The target is Segregation and condensation protein B from Eubacteriales, possibly a single domain of it.

Target sequence: MNLDSAMEALLFVSGNPLTLEDLAQALDVSMLEITAAAQHLQQNYETRQSGLRVLIFEDKVQLATRPEYGEVIERWLTPQKRQALSQSAMETLSIIAYRQPITRADVEAIRGVKCEYALSVLQRHNLVMAVGRKDTLGRPVLYGTTDDFLRYFNLRTLEDLPGREELIKAPGETPILEEPPEEEPELA

Starting minibinder sequence: SKEEELARELRRIVRRFRHFEDREFVRVLIRALLRLLMREYGVKLSEEEFERIVDEAFEEYLRLRRRQ

Folding the sequences together gives this model.
């Protein structure tokens, strides 16, 4: 059995870091042999100028893409996931992200259009979920974003959304500002 | 004017987006922010005015990205 090729196959099917000890045991070889195989495989990938590389860190080995392709890979993956969402669905998602917890009716009032379909799409993609019910007549569902939302948009927390603090207000608790008298337009 | 004040507030918030790499996401966030600000300020915009303000804010974001 070709040790390098067997290790490559295990790394590929796993998709996660594997310990050298587990690899040595699975392939019935010594720690010296498996460590040398990992280093040889790593060098082979470098020599071939592969789009992949072998990472060796601590006692683990992992198959990964090379950093120089990160932007291309992100562009490829992002359009596939976001091309499945219409601009309307994305706008609905963004409003929920900023004003959650929020009802469908409140989202519709902000957007000026019905959003039942957009909500169904967002729920199917696990980007929004029900997070409770509002204590008003009818007990309408309150929506919020999921952990998948944070992951898809590379956010650590919702606090990473600029302007959210300025716009985080409980629906109906902020006094509605009366329109001031109309003013002449001014150019800055 | 309330329209100018709204546009100014949007641009102020948008300057904080400069670290976001996903341009398509930023544009959608700008659209959502503008709708939220319109409700808070009690301002109605024609579709043409809305798209103009969005475009101007997005150009500000792009300008800041080029300076990094």
């Amino acid at each position: 059995m070709n040790l390098d090729s067997a290790m490559e196959a295990l790394l590929f099917v796993s998709g996660n870091p594997l310990t050298l000890e587990d690899l040595a045991q699975a392939l019935d070889v010594s720690m010296l042999e498996i460590t040398a195989a990992a280093q040889h495989l790593q060098q082979n990938y470098e020599t071939r100028q592969s789009g992949l590389r072998v990472l060796i860190f601590e006692d683990k080995v992992q198959l990964a893409t090379r950093p120089e392709y990160g932007e291309v890979i992100e562009r490829w993956l992002t359009p596939q996931k976001r091309q499945a969402l219409s601009q309307s669905a994305m706008e609905t998602l963004s409003i929920i992200a900023y004003r959650q917890p929020i009802t469908r009716a409140d989202v519709e009032a902000i957007r000026g259009v019905k959003c039942e379909y957009a909500l169904s799409v967002l729920q199917r993609h696990n980007l929004v979920m029900a997070v409770g019910r509002k204590d008003t007549l009818g007990r309408p569902v309150l929506y919020g974003t999921t952990d998948d939302f944070l992951r898809y948009f590379n956010l650590r927390t919702l606090e990473d959304l600029p302007g959210r603090e300025e716009l985080i207000k409980a629906p109906g608790e902020t006094p509605i500002l009366e329109e001031p008298p109309e003013e002449e337009p001014e150019l800055a | 004017s309330k329209e100018e004040e709204l546009a100014r507030e949007l641009r102020r918030i948008v300057r904080r987006f400069r670290h976001f790499e996903d341009r398509e996401f930023v544009r959608v966030l700008i659209r959502a922010l503008l709708r939220l600000l319109m409700r808070e300020y009690g301002v109605k915009l024609s579709e043409e005015e809305f798209e103009r303000i969005v475009d101007e804010a997005f150009e500000e974001y792009l300008r800041l990205r080029r300076r990094q």

All structures here are computed, and the effect of each edit is inferred from how a prediction model rates the interface, not from measurement.

## Step 1: R16K/F25A

Predicted binding for R16K/F25A is far weaker than for the starting design, which remains the template. In the binder's first helix, R16 lies against target P162 and forms a salt bridge with target E166. Lysine keeps the bridge but leaves the proline, as does nearby binder I13. In the second helix, F25 touches target M90 and F153, while alanine reaches only F153. Both edits give up packing, so neither can be blamed alone.

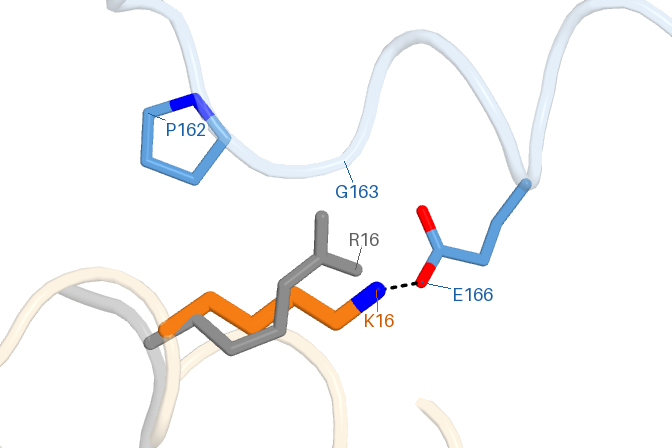
R16K beside target P162, G163 and E166, with the old side chain gray, the new one orange and target residues blue. These views use one predicted model apiece and draw its polar contacts as dashes; a bond that most other predictions lack is treated as absent in the text.

## Step 2: L36I

Given L36I, the variant is expected to surpass the template in binding, and it becomes the new template. This second-helix position sits among target Y98, R99, I110 and L167, and both side chains touch them all. Isoleucine is similarly hydrophobic but branches closer to the backbone, which may seat the helix better. Consistent with that, binder L29 now reaches Y98 and binder E40 forms a salt bridge with R99, although I13 slips off target P162.

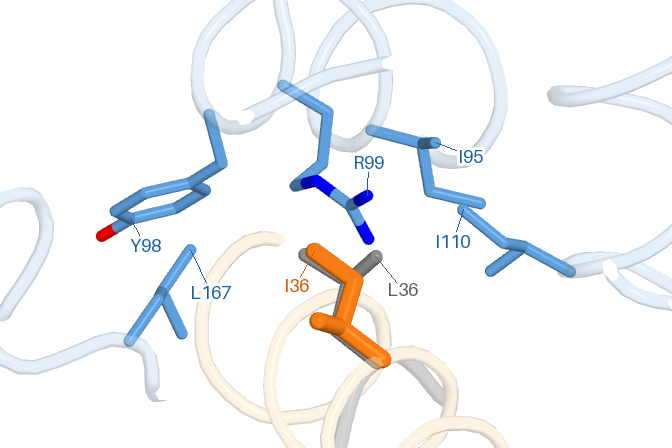
L36I among target I95, Y98, R99, I110 and L167.

## Step 3: L29I/K44R

The predicted outcome for L29I/K44R is a wash, so the template stays. On the second helix, L29 touches target Y98 and L161, and isoleucine keeps only Y98. Position 44, in a binder loop, has no lasting target contact as either lysine or arginine. The L161 contact seems dispensable here.

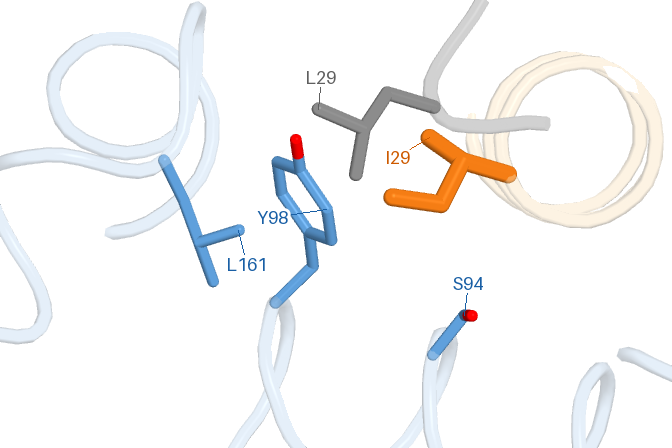
L29I near target S94, Y98 and L161.

## Step 4: F25Y/R31Q

Modelled binding for F25Y/R31Q is about level with the template, and neither edit is kept. The binder shifts, and the ring at 25 trades target L161 for M90 while holding F153. Glutamine loses R31's salt bridge with target E91, only grazing that residue and Q87. Binder R35 settles against E91, which may compensate.

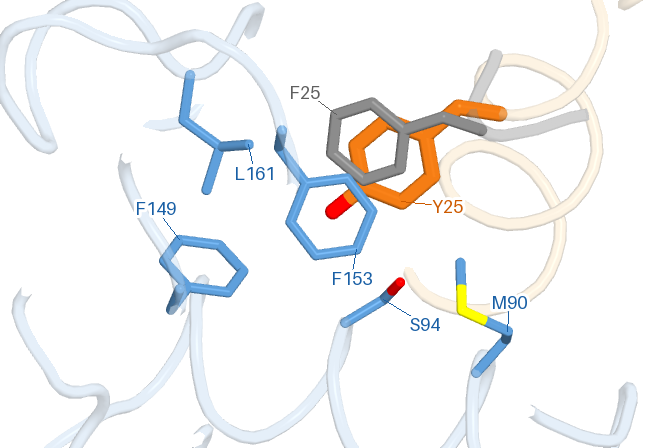
F25Y near target M90, S94, F149, F153 and L161.

## Step 5: A32I/E40A

With A32I/E40A, the variant is expected to fall far short of the template and is discarded. The model cannot place this binder reliably, so there are no new contacts to read. In the template, A32 rests against S94 on a target helix, where isoleucine may be too bulky. Alanine at 40 also cannot form the salt bridge with target R99. Either change could be responsible.

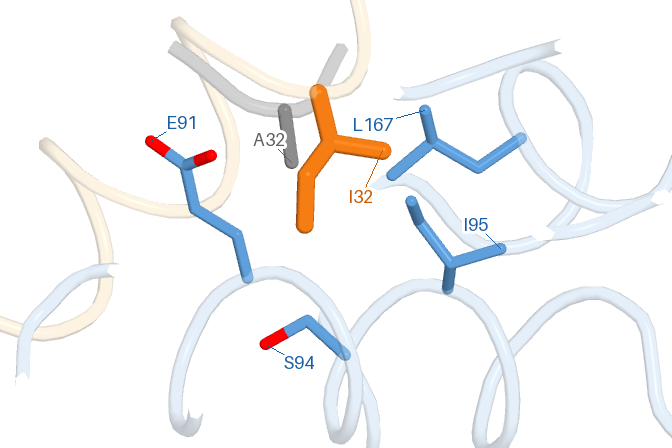
A32I with target E91, S94, I95 and L167.

## Step 6: L29M/I36N

For L29M/I36N, the computed outcome is a large loss, and the template stands. Again the binder's placement is uncertain. Methionine keeps position 29 hydrophobic, whereas asparagine puts a polar amide where I36 meets target Y98, I110 and L167. That makes I36N the likelier cause on chemical grounds, though this pairing cannot show it.

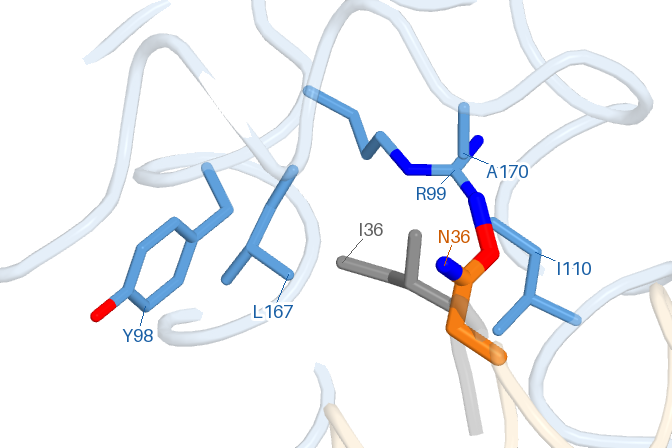
I36N with target Y98, R99, I110, L167 and A170.

## Step 7: R31P/L33F

Binding for R31P/L33F is predicted to be much weaker than for the template, so both edits are dropped. Phenylalanine keeps L33's contacts with target Y98 and L167 and adds G163. Proline loses the salt bridge with target E91, but step 4 tolerated that loss. A more plausible problem is that proline lacks a backbone NH and disrupts the second helix. Crowding by the larger F33 could also contribute.

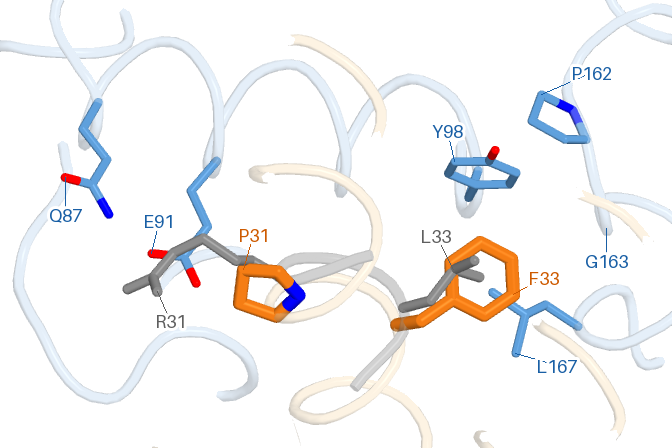
L33F and R31P near target Q87, E91, Y98, P162, G163 and L167.

## Step 8: I13T/A32T

The I13T/A32T variant is expected to bind less well than the template and is set aside. I13 only brushes the target around P162, and threonine actually makes firmer contact with that proline. T32 adds target I95 to S94, while the bridge between binder E40 and target R99 disappears. As in step 5, a branched side chain at 32 accompanies a loss, suggesting limited room, but both times another edit is involved.

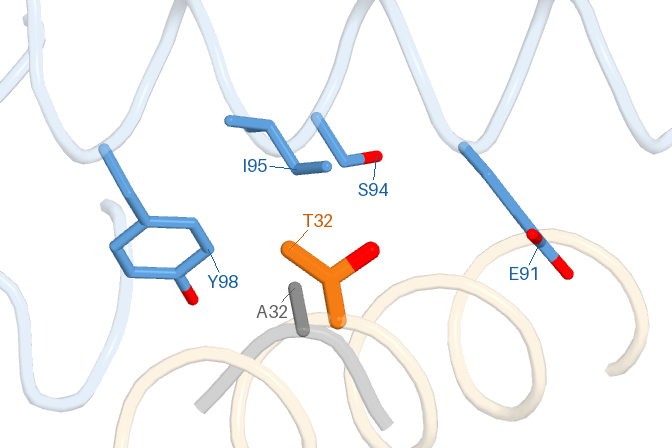
A32T near target E91, S94, I95 and Y98.

## Step 9: F17M/R39Y/E40D

The predicted outcome for F17M/R39Y/E40D is a gain, and all three edits enter the template. Each keeps its predecessor's partners on the target: M17 lies against P162, Y39 against A109 and I110, and D40 pairs with R99. Tyrosine offers a broad ring to a nonpolar patch and removes a positive charge near the target's R99 and R111, which may help. Elsewhere, binder I13 regains P162 and I36 trades I110 for I95, while L29 leaves Y98 and R35 loses its bridge to E91. No single edit can take the credit.

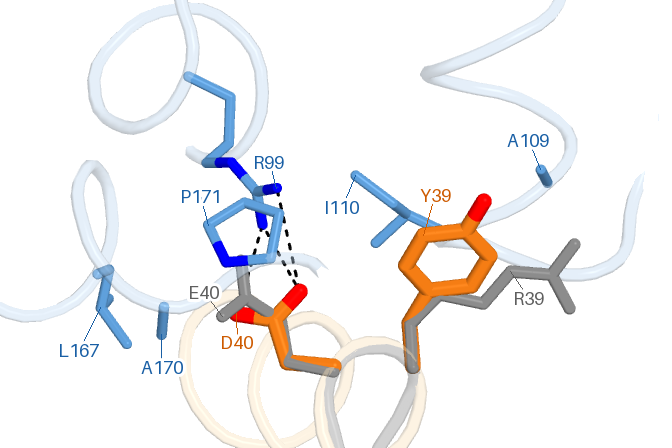
R39Y and E40D near target R99, A109, I110 and L167, with the old binder laid onto the new pose.

## Step 10: R12W/V28L

Predicted binding for R12W/V28L is weaker than for the template, which carries on unchanged. R12, on the first helix, has no persistent contact, and tryptophan reaches target E166, although a largely nonpolar ring is a poor partner for a carboxylate. V28, on the second helix, touches target M90 and E91, while leucine keeps only M90. The longer side chain may fit poorly, but the two effects cannot be separated.

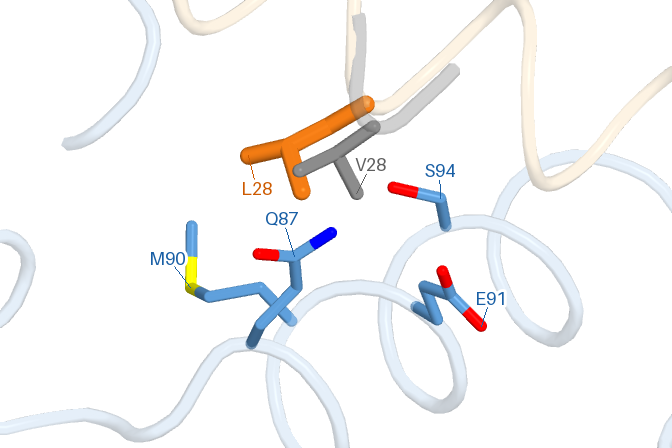
V28L near target Q87, M90, E91 and S94.

## Step 11: I36G

Given I36G, the variant is expected to fall short of the template, so isoleucine stays. Removing the side chain gives up packing with target I95, Y98, R99 and L167, leaving a backbone hydrogen bond to R99. Binder D22 gains a salt bridge with target R82 and L29 returns to Y98, evidently without making up the difference. This lone edit suggests that the site needs filling, though glycine's tendency to loosen helices may also count.

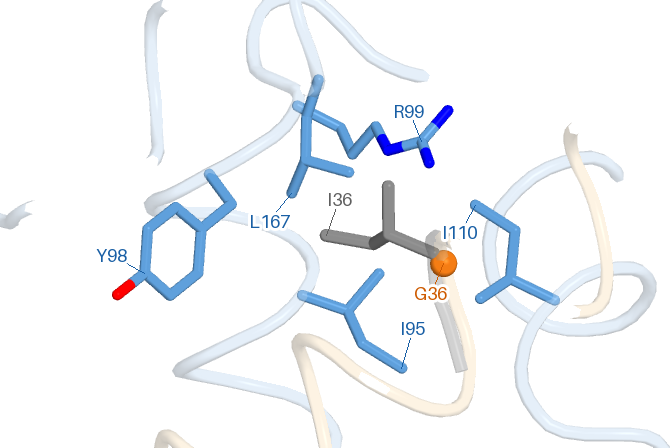
I36G among target I95, Y98, R99, I110 and L167.

## Step 12: F25A/L33A

The computed outcome for F25A/L33A is roughly a wash, and the template is retained. A25 still touches target F153, and A33 keeps L167 but loses Y98. The binder shifts, bringing its F20 onto F153 and moving its I13 from P162 to E166 and L167. These contacts may offset the missing bulk. F25A was also part of the large predicted loss in step 1, so its effect may depend on context, or R16K may have been the costly edit there.

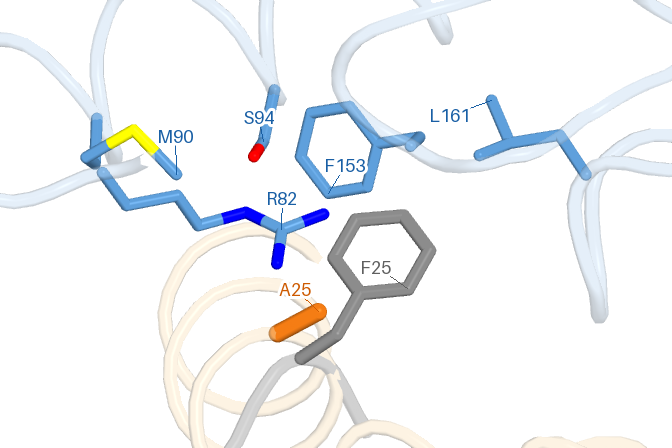
F25A near target R82, M90, S94, F153 and L161.

## Step 13: V28S/R63E

Modelled binding for V28S/R63E is stronger than for the template, and both edits are carried forward. Serine gives up valine's contact with target E91, keeps M90 and adds a hydrogen bond to S94. Around it, binder F25 gains F149, L29 regains Y98 and A32 reaches I95 as I36 leaves it. A small polar residue may let the helix settle closer, which would also fit leucine's result in step 10. Position 63, on the third helix, makes no lasting contact either way, but its charge reversal could still contribute.

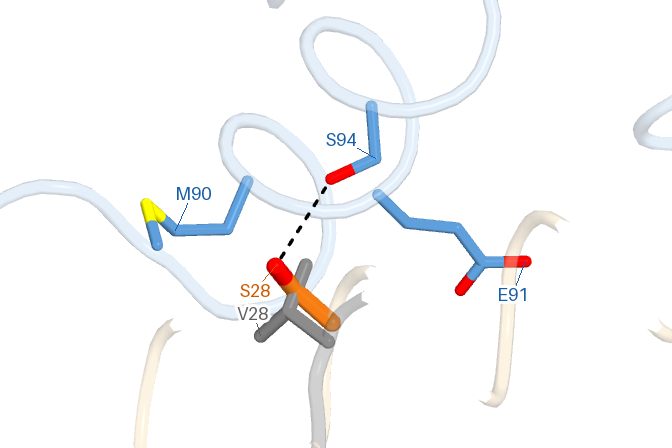
V28S beside target M90, E91 and S94.

## Step 14: F25H

With F25H, the variant is expected to bind less well than the template, so phenylalanine stays. F25 now nestles among target F149, F153, L155 and L161. Histidine keeps only F153 of these, turning to M90 and Y152. The binder shifts, its I13 and R16 leave target P162, and S28 loses its hydrogen bond. Since tyrosine and alanine were tolerated in steps 4 and 12, the likely problem is histidine's polar ring and the accompanying shift, more than size.

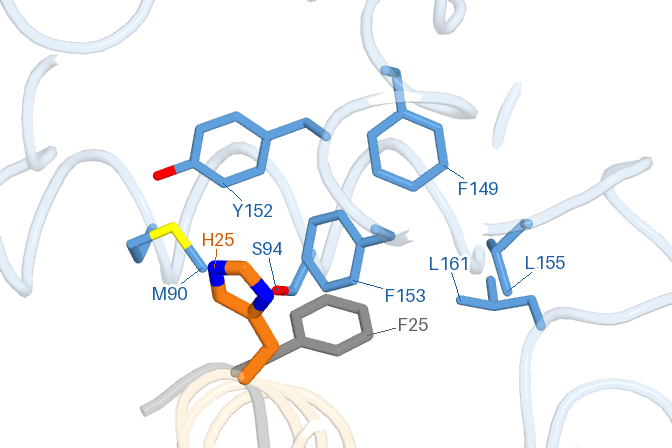
F25H near target M90, F149, Y152, F153, L155 and L161.

## Step 15: E24Y

The predicted outcome for E24Y is about even with the template, and the edit is not adopted. E24, early in the second helix, only skims target R82 and M90. Tyrosine lies against both and hydrogen-bonds to the target backbone at L85 and Q87. The contacts do not explain the absence of a gain, a reminder that more contact need not mean better predicted binding.

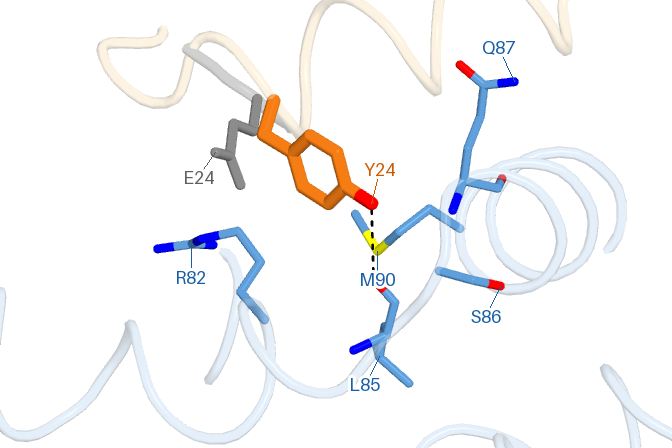
E24Y near target R82, L85, S86, Q87 and M90.

## Step 16: I36E

Binding for I36E is predicted to be far weaker than for the template, and it is not kept. Glutamate forms a salt bridge with target R99 and touches I95, I110 and L167, but loses Y98. Binder R31 also loses its bridge to target E91. Burying a charge among hydrophobic side chains probably costs more than the new bridge returns, in keeping with the asparagine variant in step 6.

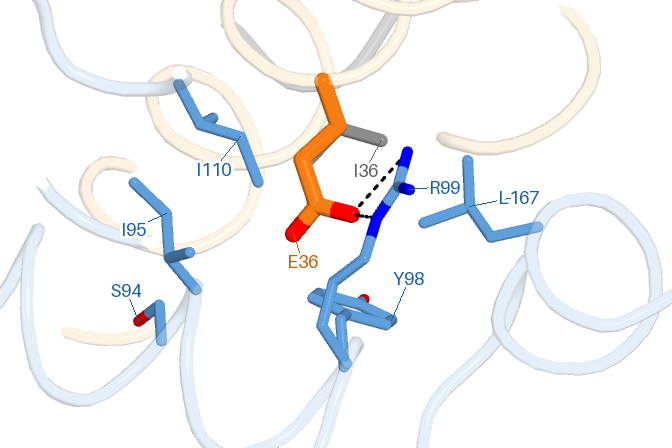
I36E among target I95, Y98, R99, I110 and L167.

## What the predictions favor

The best design is the template from step 13. It carries F17M/V28S/L36I/R39Y/E40D/R63E and is predicted to bind far better than the starting design, with a confidently modelled interface.

Final sequence: SKEEELARELRRIVRRMRHFEDREFVRSLIRALLRILMYDYGVKLSEEEFERIVDEAFEEYLELRRRQ

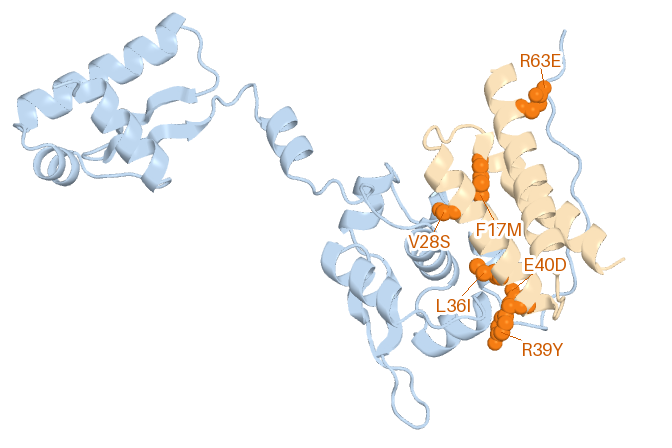
The whole final complex, with the target pale blue, the binder pale orange and side chains that differ from the start as orange spheres.

The binder's second helix carries most of the interface. The clearest preference is at binder position 36, where the site formed by target Y98, R99, I110 and L167 favors a hydrophobic side chain, isoleucine over leucine. Binder L29 and L33 extend that packing, with some tolerance for change. At 25, phenylalanine suits the nonpolar cluster around target F153 better than histidine does, though a ring is not always required.

Facing target S94, the predictions lean toward small residues, serine at 28 and alanine at 32. Farther along, they favor Y39 against target A109 and I110 and an acidic residue at 40 opposite R99. These preferences all rest on combined edits.

Binder I13, R16, M17 and F20 cover the target loop at P162, largely through nonpolar contact. Complementary charges complete the interface: binder R12 and R16 pair with target E166, R15 with E179, D22 with R82, and R31 and R35 with E91.

The predictions argue most directly against glutamate or glycine at 36 and histidine at 25. With less certainty, they also discourage asparagine at 36, added bulk at 28 or 32, and proline within the second helix.